# Substitutions in an antibody Fv modelled against an L7Ae-family protein

The target was a ribosomal protein L7Ae/L30e/S12e/Gadd45 domain-containing protein from an Acidobacteriota bacterium.

Target sequence (residues unprefixed): MTKDQAVASPETLFGFAVRARILLVGRDNIARARGRLHFVLVTEDLSANSRDEILEDFRHYPVVACYTSAELEKLLGVRNTKVVGFRKSTLAQSIYLALKEHRIHSPA

Starting Fv (heavy chain H: and light chain L:, each numbered sequentially): VH: QVQLQQSGSELVRPGASVKLSCKASGYTFTNYFMHWVKQRPGQGLEWIGTIYFSDGGTYYDEKFKNKATLTVDTSSSTAFMQLSSLTSEDSAVYFCTREPVLPEEGPGLQYWGQGTLVTVSA VL: QAVVTQESALTTSPGETVTLTCRSSTGAIDEENSVNWVQEKPDHFFTGLIGDTNKRLPGVPARFSGSLIGHKAALTITGAQTEDESVYFCALLNGVTAVFGGGTKLTVL

Structure prediction before any mutation:
Amino acid sequence: MTKDQAVASPETLFGFAVRARILLVGRDNIARARGRLHFVLVTEDLSANSRDEILEDFRHYPVVACYTSAELEKLLGVRNTKVVGFRKSTLAQSIYLALKEHRIHSPA
Amino acid sequence: QVQLQQSGSELVRPGASVKLSCKASGYTFTNYFMHWVKQRPGQGLEWIGTIYFSDGGTYYDEKFKNKATLTVDTSSSTAFMQLSSLTSEDSAVYFCTREPVLPEEGPGLQYWGQGTLVTVSA
Amino acid sequence: QAVVTQESALTTSPGETVTLTCRSSTGAIDEENSVNWVQEKPDHFFTGLIGDTNKRLPGVPARFSGSLIGHKAALTITGAQTEDESVYFCALLNGVTAVFGGGTKLTVL
Repeated sequence: MTKDQAVASPETLFGFAVRARILLVGRDNIARARGRLHFVLVTEDLSANSRDEILEDFRHYPVVACYTSAELEKLLGVRNTKVVGFRKSTLAQSIYLALKEHRIHSPA
Repeated sequence: QVQLQQSGSELVRPGASVKLSCKASGYTFTNYFMHWVKQRPGQGLEWIGTIYFSDGGTYYDEKFKNKATLTVDTSSSTAFMQLSSLTSEDSAVYFCTREPVLPEEGPGLQYWGQGTLVTVSA
Repeated sequence: QAVVTQESALTTSPGETVTLTCRSSTGAIDEENSVNWVQEKPDHFFTGLIGDTNKRLPGVPARFSGSLIGHKAALTITGAQTEDESVYFCALLNGVTAVFGGGTKLTVL
């Protein structure tokens, strides 16, 4: 039955994430969240060197690489943003699951 | 003490609409989802949809998209569910329950309303 | 939408340990899922027991615990009491959605 797969799309979940204010924009804000993050999202249009720096900075958090910066602006309303943190919540957990195939780092 | 107070039972005719309410008291924050749940005898619990209390954003189970309409009045701390085009299959007890967005504001589905009985009869 | 399955009924005795289970049709329940357990007492009196799979809610007796067993969520009552006779629902919370099981009627004789 088709309705047994009515899990909310990533776009819908991101809309609620903005409304419920679980987003942390930028490396400084994410770093200050210490222990309250569920995961970090980086955009696909980062250079390899920039990505490596972010992975080292946030090695204690799961990291997902998905969307360009332009796509992230459409989804989240954030400009010129390549790194976003998600606060611990059931909503963040569901987004993390929805982006499962885009995970690039899982801490030990 | 947190309480969810639901409106009284309803006896309605097929084809009519009914609007149920769920008033929250005992806390002042609005950063939570209010879920609505249907219980028919022997059928367990069916999730209808959710509303983000702070701004009224909604998400519905596909089965209820054309049946239920969720709204909020933040000034009275009250959530509403309107059921339209009622049939005998809509006869049930309906519950509200809240889910805070952030875990430090409260755990999961701790508090439930007492239920509102809706009976659809010719 | 996922189907969540629970035992329809279980019987135990005072002092015994009983485990109720919760399974999802869409796959294993694991650490990346959020499961709630809810108790229904007579006259539709619902209250939460467990949130986020294993977090006991305020005021809930220590004999109630939530866990993962294999690919299922579990509610364990260690030292069941007669007042634990109730219907127990699990709910799989997926951000803005909730999927409830059919409920387990627990009888304590």

Every structure and binding outcome described here was computed, not measured.

## H:Y52I

H:Tyr52, in CDR-H2, lay against the helical residues Phe16, Arg19 and Ala20 and hydrogen-bonded to the Arg19 backbone. H:Y52I left the Fv a much weaker predicted binder, so the starting design remained the template. Isoleucine reached Phe16 and Arg19 but lost Ala20 and the hydrogen bond, and H:Phe33 came off Phe16. A short, branched side chain probably could not cover the helix as the ring had.

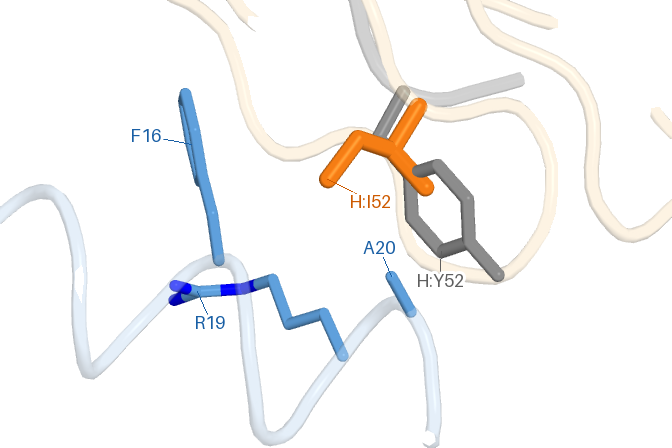
H:Y52I beside Phe16, Arg19 and Ala20, with the old side chain gray, the new one orange and target residues blue. In every panel, a dashed line is a polar contact in that particular model; the text follows the consensus of the predictions, so the two can differ.

## L:G95D

L:Gly95, in CDR-L3, hydrogen-bonded through its backbone to Ser94. Following L:G95D, predicted binding was sharply reduced. The variant could not be placed on the target with confidence. With the main chain so near the helix, there may have been no room for a side chain.

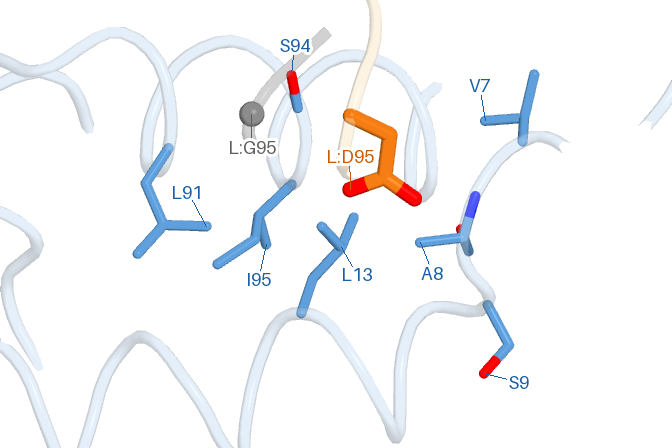
L:G95D laid onto the earlier pose, near Leu13, Leu91, Ser94 and Ile95.

## L:N94G

The adjacent L:Asn94 also made a backbone hydrogen bond to Ser94. The L:N94G change helped binding in the prediction, and this design became the template. Glycine kept the same bond, so the contacts did not explain the gain. Perhaps the asparagine amide had been an unhelpful polar group at the interface.

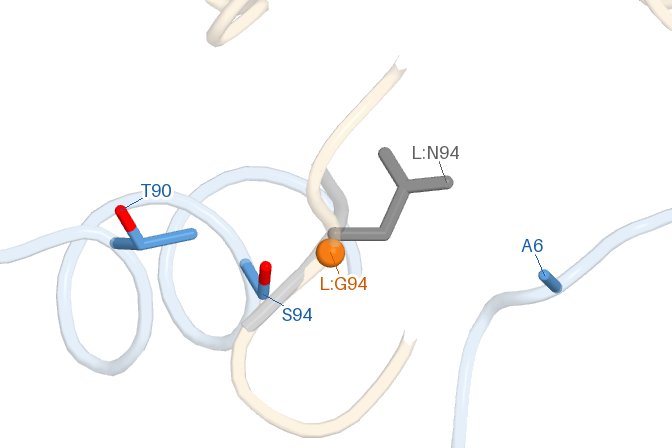
L:N94G with Ala6, Thr90 and Ser94.

## H:F33L

H:Phe33, in CDR-H1, rested on Phe16. H:F33L made computed binding far weaker, and no reliable pose emerged. Leucine preserved the hydrophobic character, which suggested that the size or flat face of the ring mattered.

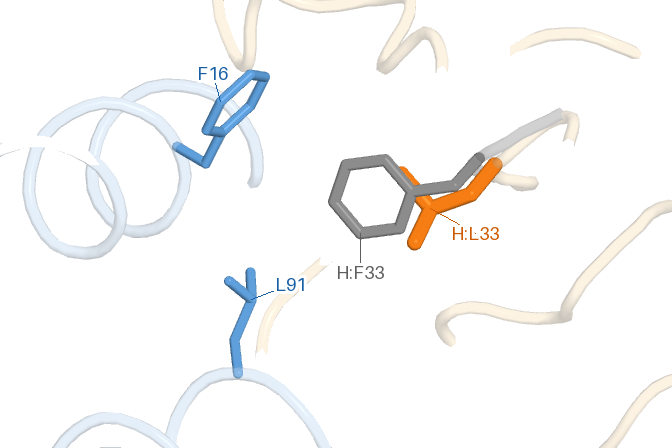
H:F33L laid onto the earlier pose, beside Phe16 and Leu91.

## H:Y59F

H:Tyr59, in CDR-H2, covered Ala8, Thr12 and Phe16. Predicted binding under H:Y59F was essentially preserved, and the template kept its tyrosine. Phenylalanine still lay on Ala8 and Thr12, though no longer on Phe16. The hydroxyl apparently contributed little.

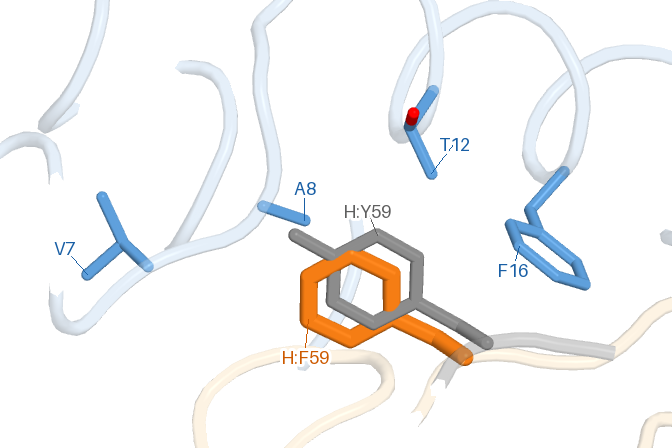
H:Y59F with Val7, Ala8, Thr12 and Phe16.

## H:Y59G

The next design removed the entire side chain of H:Tyr59 from the same patch. H:Y59G left a far weaker binder in the model. Glycine only grazed Phe16. The light chain's contacts changed too: L:Gly95 traded Ser94 for Thr90, L:Leu93 met Thr90, and L:Glu32 paired with Lys100. Taken with the phenylalanine result, this pointed to the ring's packing on Ala8 and Thr12 as the useful feature.

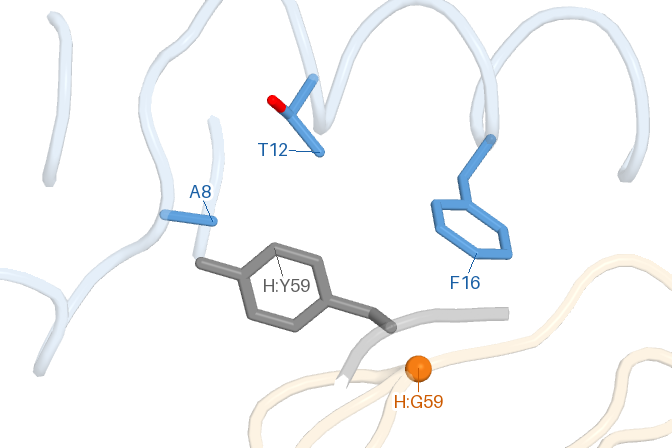
H:Y59G with Ala8, Thr12 and Phe16.

## H:P103F

H:Pro103, in CDR-H3, sat against the loop residues Lys88 and Ser89. Following H:P103F, predicted binding was enhanced, and this design, which also carried L:N94G, became the template.

Phenylalanine formed a backbone-to-backbone hydrogen bond with Lys88 and extended the packing to Thr90 and Gln93. Nearby, H:Leu102 reached Ile22, and L:Ser34 and L:Asp52 hydrogen-bonded to Gln93, while H:Tyr52 lost Phe16. Proline has no amide hydrogen and restricts the main chain, so replacing it plausibly freed the backbone to pair with the target loop.

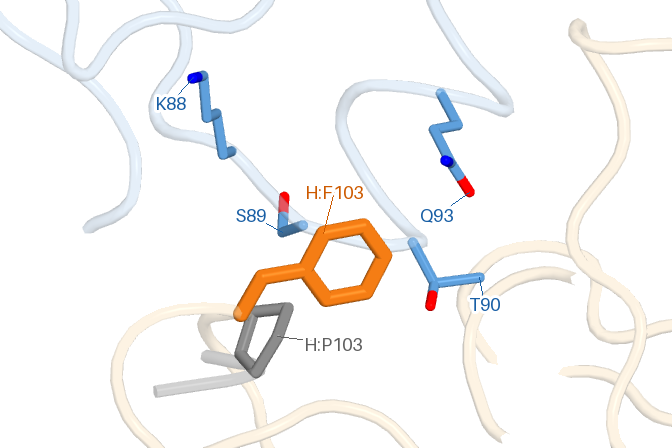
H:P103F with Lys88, Ser89, Thr90 and Gln93.

## H:E99N

H:Glu99, in CDR-H3, hydrogen-bonded to Thr90. The H:E99N change was about neutral for computed binding and was not kept. The shorter asparagine found no lasting partner. H:Asp55 also lost its packing on Arg19 and L:Gly94 its bond to Ser94, while H:Tyr52 regained Phe16 and H:Glu104 paired with Arg36. The Thr90 bond seemed dispensable, or at least replaceable.

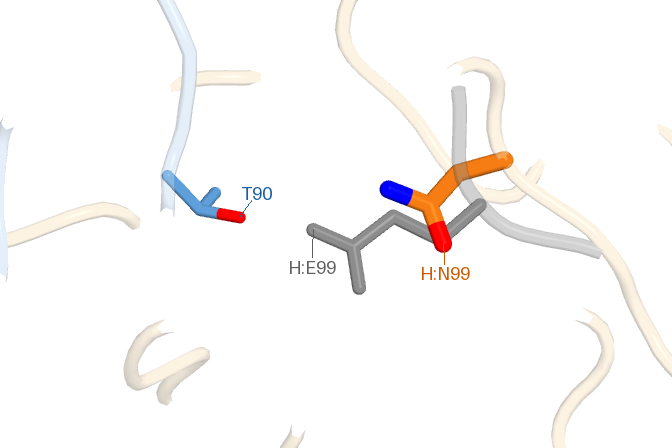
H:E99N beside Thr90.

## H:E104D

H:Glu104 formed a salt bridge with Arg87, on a target strand. H:E104D made predicted binding no different to speak of, and glutamate stayed. Aspartate kept the bridge, so the arginine appeared accessible to a carboxylate of either length.

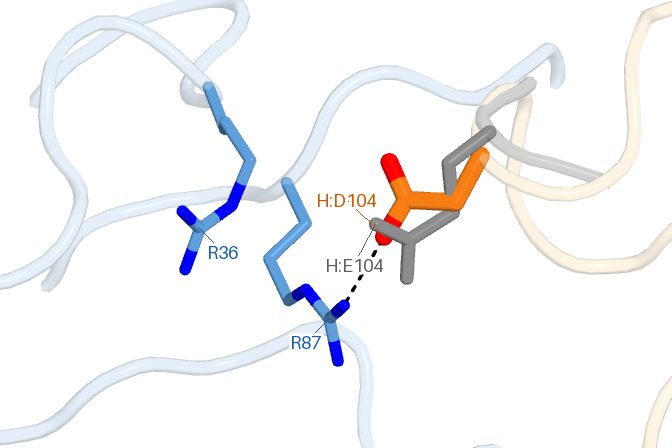
H:E104D with Arg36 and Arg87.

## H:F103I

H:Phe103 bonded to the Lys88 backbone and lay along Lys88, Ser89, Thr90 and Gln93. Modelled binding under H:F103I was roughly preserved, and the template kept phenylalanine.

Isoleucine retained the backbone bond and the packing on Lys88 and Ser89, but not on Thr90 or Gln93. Gln93 exchanged L:Ser34 and L:Asp52 for the backbones of L:Glu31 and L:Asn33. The earlier gain therefore probably owed more to the main-chain pairing, which both replacements for proline shared, than to the aromatic ring.

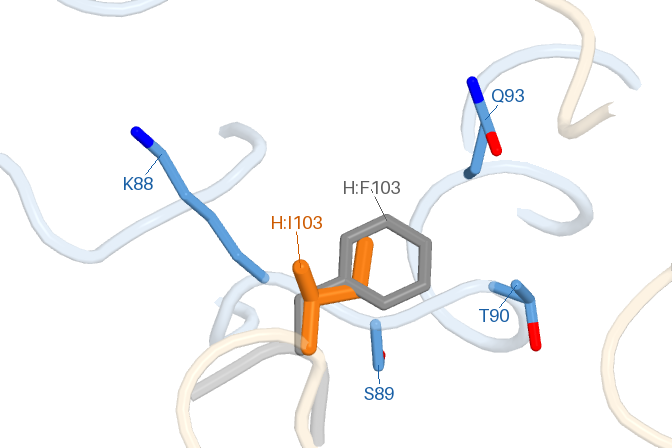
H:F103I with Lys88, Ser89, Thr90 and Gln93.

## L:G95L

L:Gly95, still bonded through its backbone to Ser94, was next given a hydrophobic side chain. L:G95L left the Fv a much weaker predicted binder, with no dependable pose. Since leucine fared as poorly as aspartate, the likely problem was bulk, or the loss of a backbone conformation that favors glycine, more than charge.

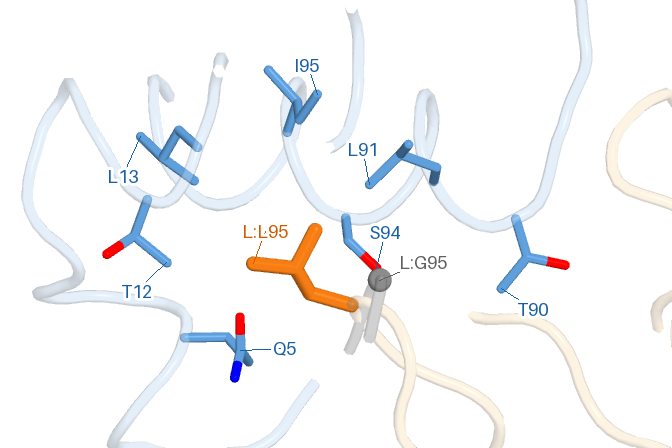
L:G95L laid onto the template, near Leu13, Thr90, Leu91, Ser94 and Ile95.

## L:T97W

L:Thr97, in CDR-L3, touched Ala6 in the target's N-terminal segment and hydrogen-bonded to its backbone. Following L:T97W, predicted binding was largely unaltered, and threonine was retained. Tryptophan also bonded to Ala6 and spread over Val7 and Ala8, but the bonds from L:Ser34 to Gln93 and from L:Gly95 to Ser94 disappeared. There seemed to be room for a large ring, with no net reward.

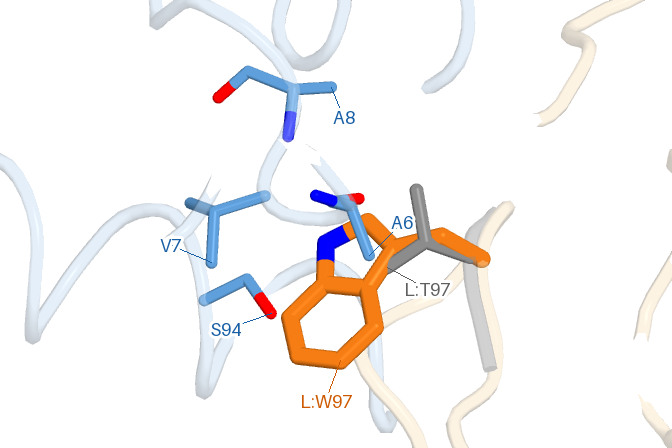
L:T97W with Ala6, Val7, Ala8 and Ser94.

## L:G94L

L:Gly94 held Ser94 through a backbone hydrogen bond. The L:G94L change was close to neutral for modelled binding, so glycine stayed. Leucine kept that bond and added packing on Ala6, while L:Gly95 gained a bond to Thr90 and L:Ser34 lost Gln93. Unlike its neighbor, this position accepted bulk. The benefit of L:N94G thus seemed to come from removing asparagine, with no special need for glycine.

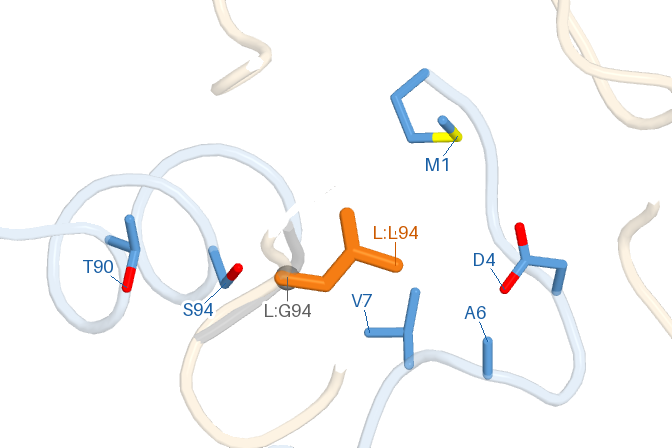
L:G94L with Asp4, Ala6, Val7, Thr90 and Ser94.

## L:E32I

L:Glu32, in CDR-L1, formed a salt bridge with Arg103. L:E32I made computed binding neither clearly stronger nor weaker, and it was not adopted. Isoleucine gave up the bridge and settled on the helical residues Tyr96 and Leu97. Elsewhere, contacts with Phe16 and Arg36 appeared, and bonds to Gln93 and Ser94 were lost. Hydrophobic packing may have roughly replaced the ion pair.

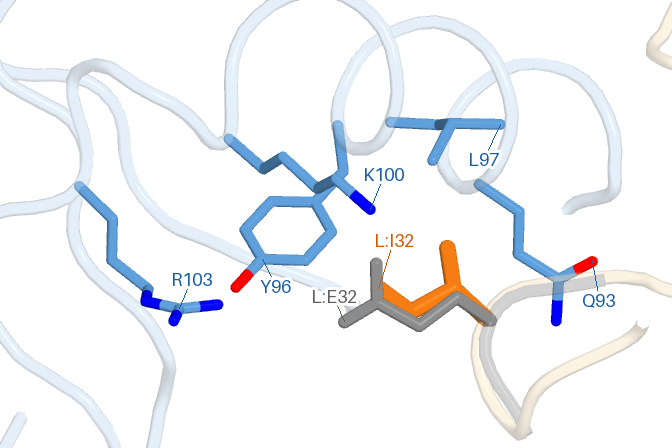
L:E32I with Gln93, Tyr96, Leu97, Lys100 and Arg103.

## L:D52E

L:Asp52, in CDR-L2, hydrogen-bonded to Gln93. Predicted binding under L:D52E was more or less preserved, and the template was unchanged. The longer glutamate made no persistent contact, and L:Ser34 also let go of Gln93. These polar bonds apparently added little, perhaps because water could satisfy the same groups.

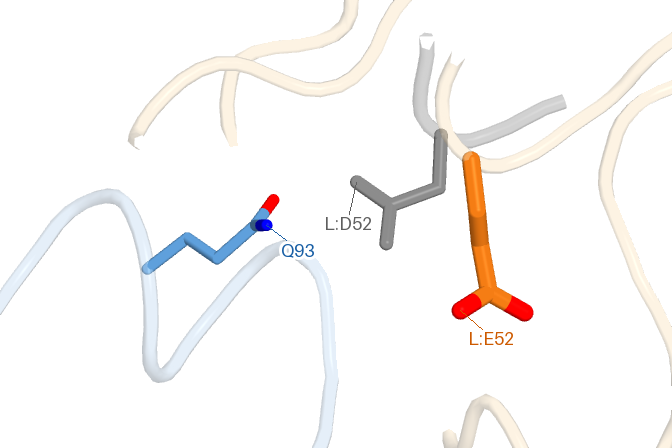
L:D52E beside Gln93.

## L:G95D with L:N94G and H:P103F

Aspartate was tried again in place of L:Gly95, whose backbone bonded to Ser94, now with both retained substitutions present. L:G95D left a far weaker predicted binder than the template, and its placement was again uncertain. A flexible glycine next door evidently did not relieve the constraint.

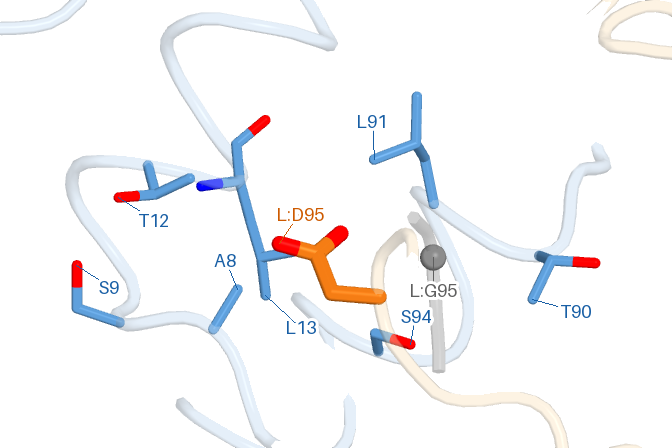
L:G95D laid onto the template's pose, near Thr12, Leu13, Thr90, Leu91 and Ser94.

## H:F33V

In the template, H:Phe33 touched both Phe16 and Leu91. Following H:F33V, predicted binding was greatly reduced. Valine made no stable contact and the pose shifted, with loss of light-chain hydrogen bonds to Gln93, Ser94 and Ala6. As with leucine, a smaller aliphatic side chain seemed unable to fill the space against these two helices.

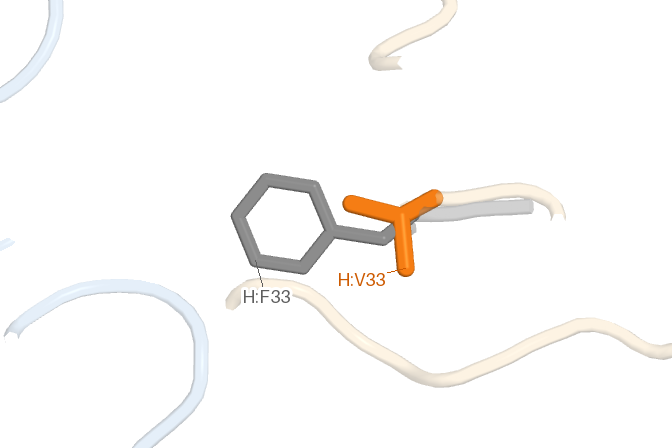
H:F33V with the old binder laid onto the new pose, where no target residue is close enough to be drawn.

## The final design

The best design combined L:N94G and H:P103F. It was predicted to bind far better than the starting Fv, and its interface was modelled with confidence.

Final sequence: VH: QVQLQQSGSELVRPGASVKLSCKASGYTFTNYFMHWVKQRPGQGLEWIGTIYFSDGGTYYDEKFKNKATLTVDTSSSTAFMQLSSLTSEDSAVYFCTREPVLFEEGPGLQYWGQGTLVTVSA VL: QAVVTQESALTTSPGETVTLTCRSSTGAIDEENSVNWVQEKPDHFFTGLIGDTNKRLPGVPARFSGSLIGHKAALTITGAQTEDESVYFCALLGGVTAVFGGGTKLTVL

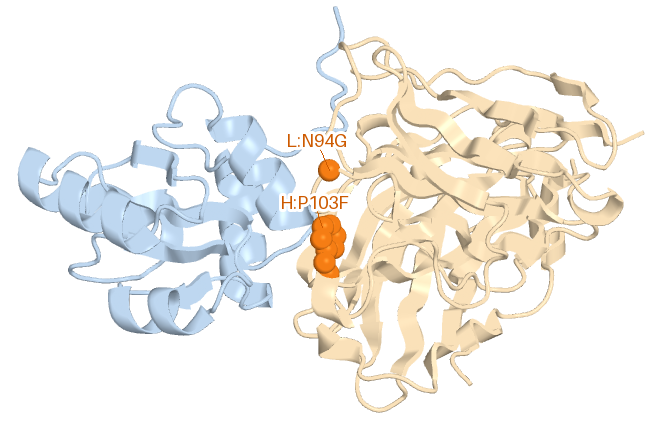
The whole final complex, with the target pale blue, the binder pale orange and the side chains that differ from the start as orange spheres.

## What the target wanted from a binder

The predictions favored aromatic rings around the helix bearing Phe16: H:Phe33 against Phe16 and Leu91, H:Tyr52 against Arg19 and Ala20, and tyrosine or phenylalanine at H:59 over Ala8 and Thr12. Every non-aromatic replacement tried at these positions carried a large predicted cost.

They also favored close main-chain approaches. L:95 needed glycine beside Ser94, whereas L:94 did comparably with glycine or leucine and less well with asparagine. At H:103, phenylalanine or isoleucine could pair with the Lys88 backbone and pack along the loop.

The remaining positions tested were more forgiving. Either acid at H:104 paired with Arg87, L:32 took a charged or hydrophobic residue, L:97 accommodated tryptophan, and individual hydrogen bonds to Thr90 and Gln93 could be lost without evident cost. The models argued chiefly against removing the three rings, adding a side chain at L:95, or restoring proline at H:103 or asparagine at L:94.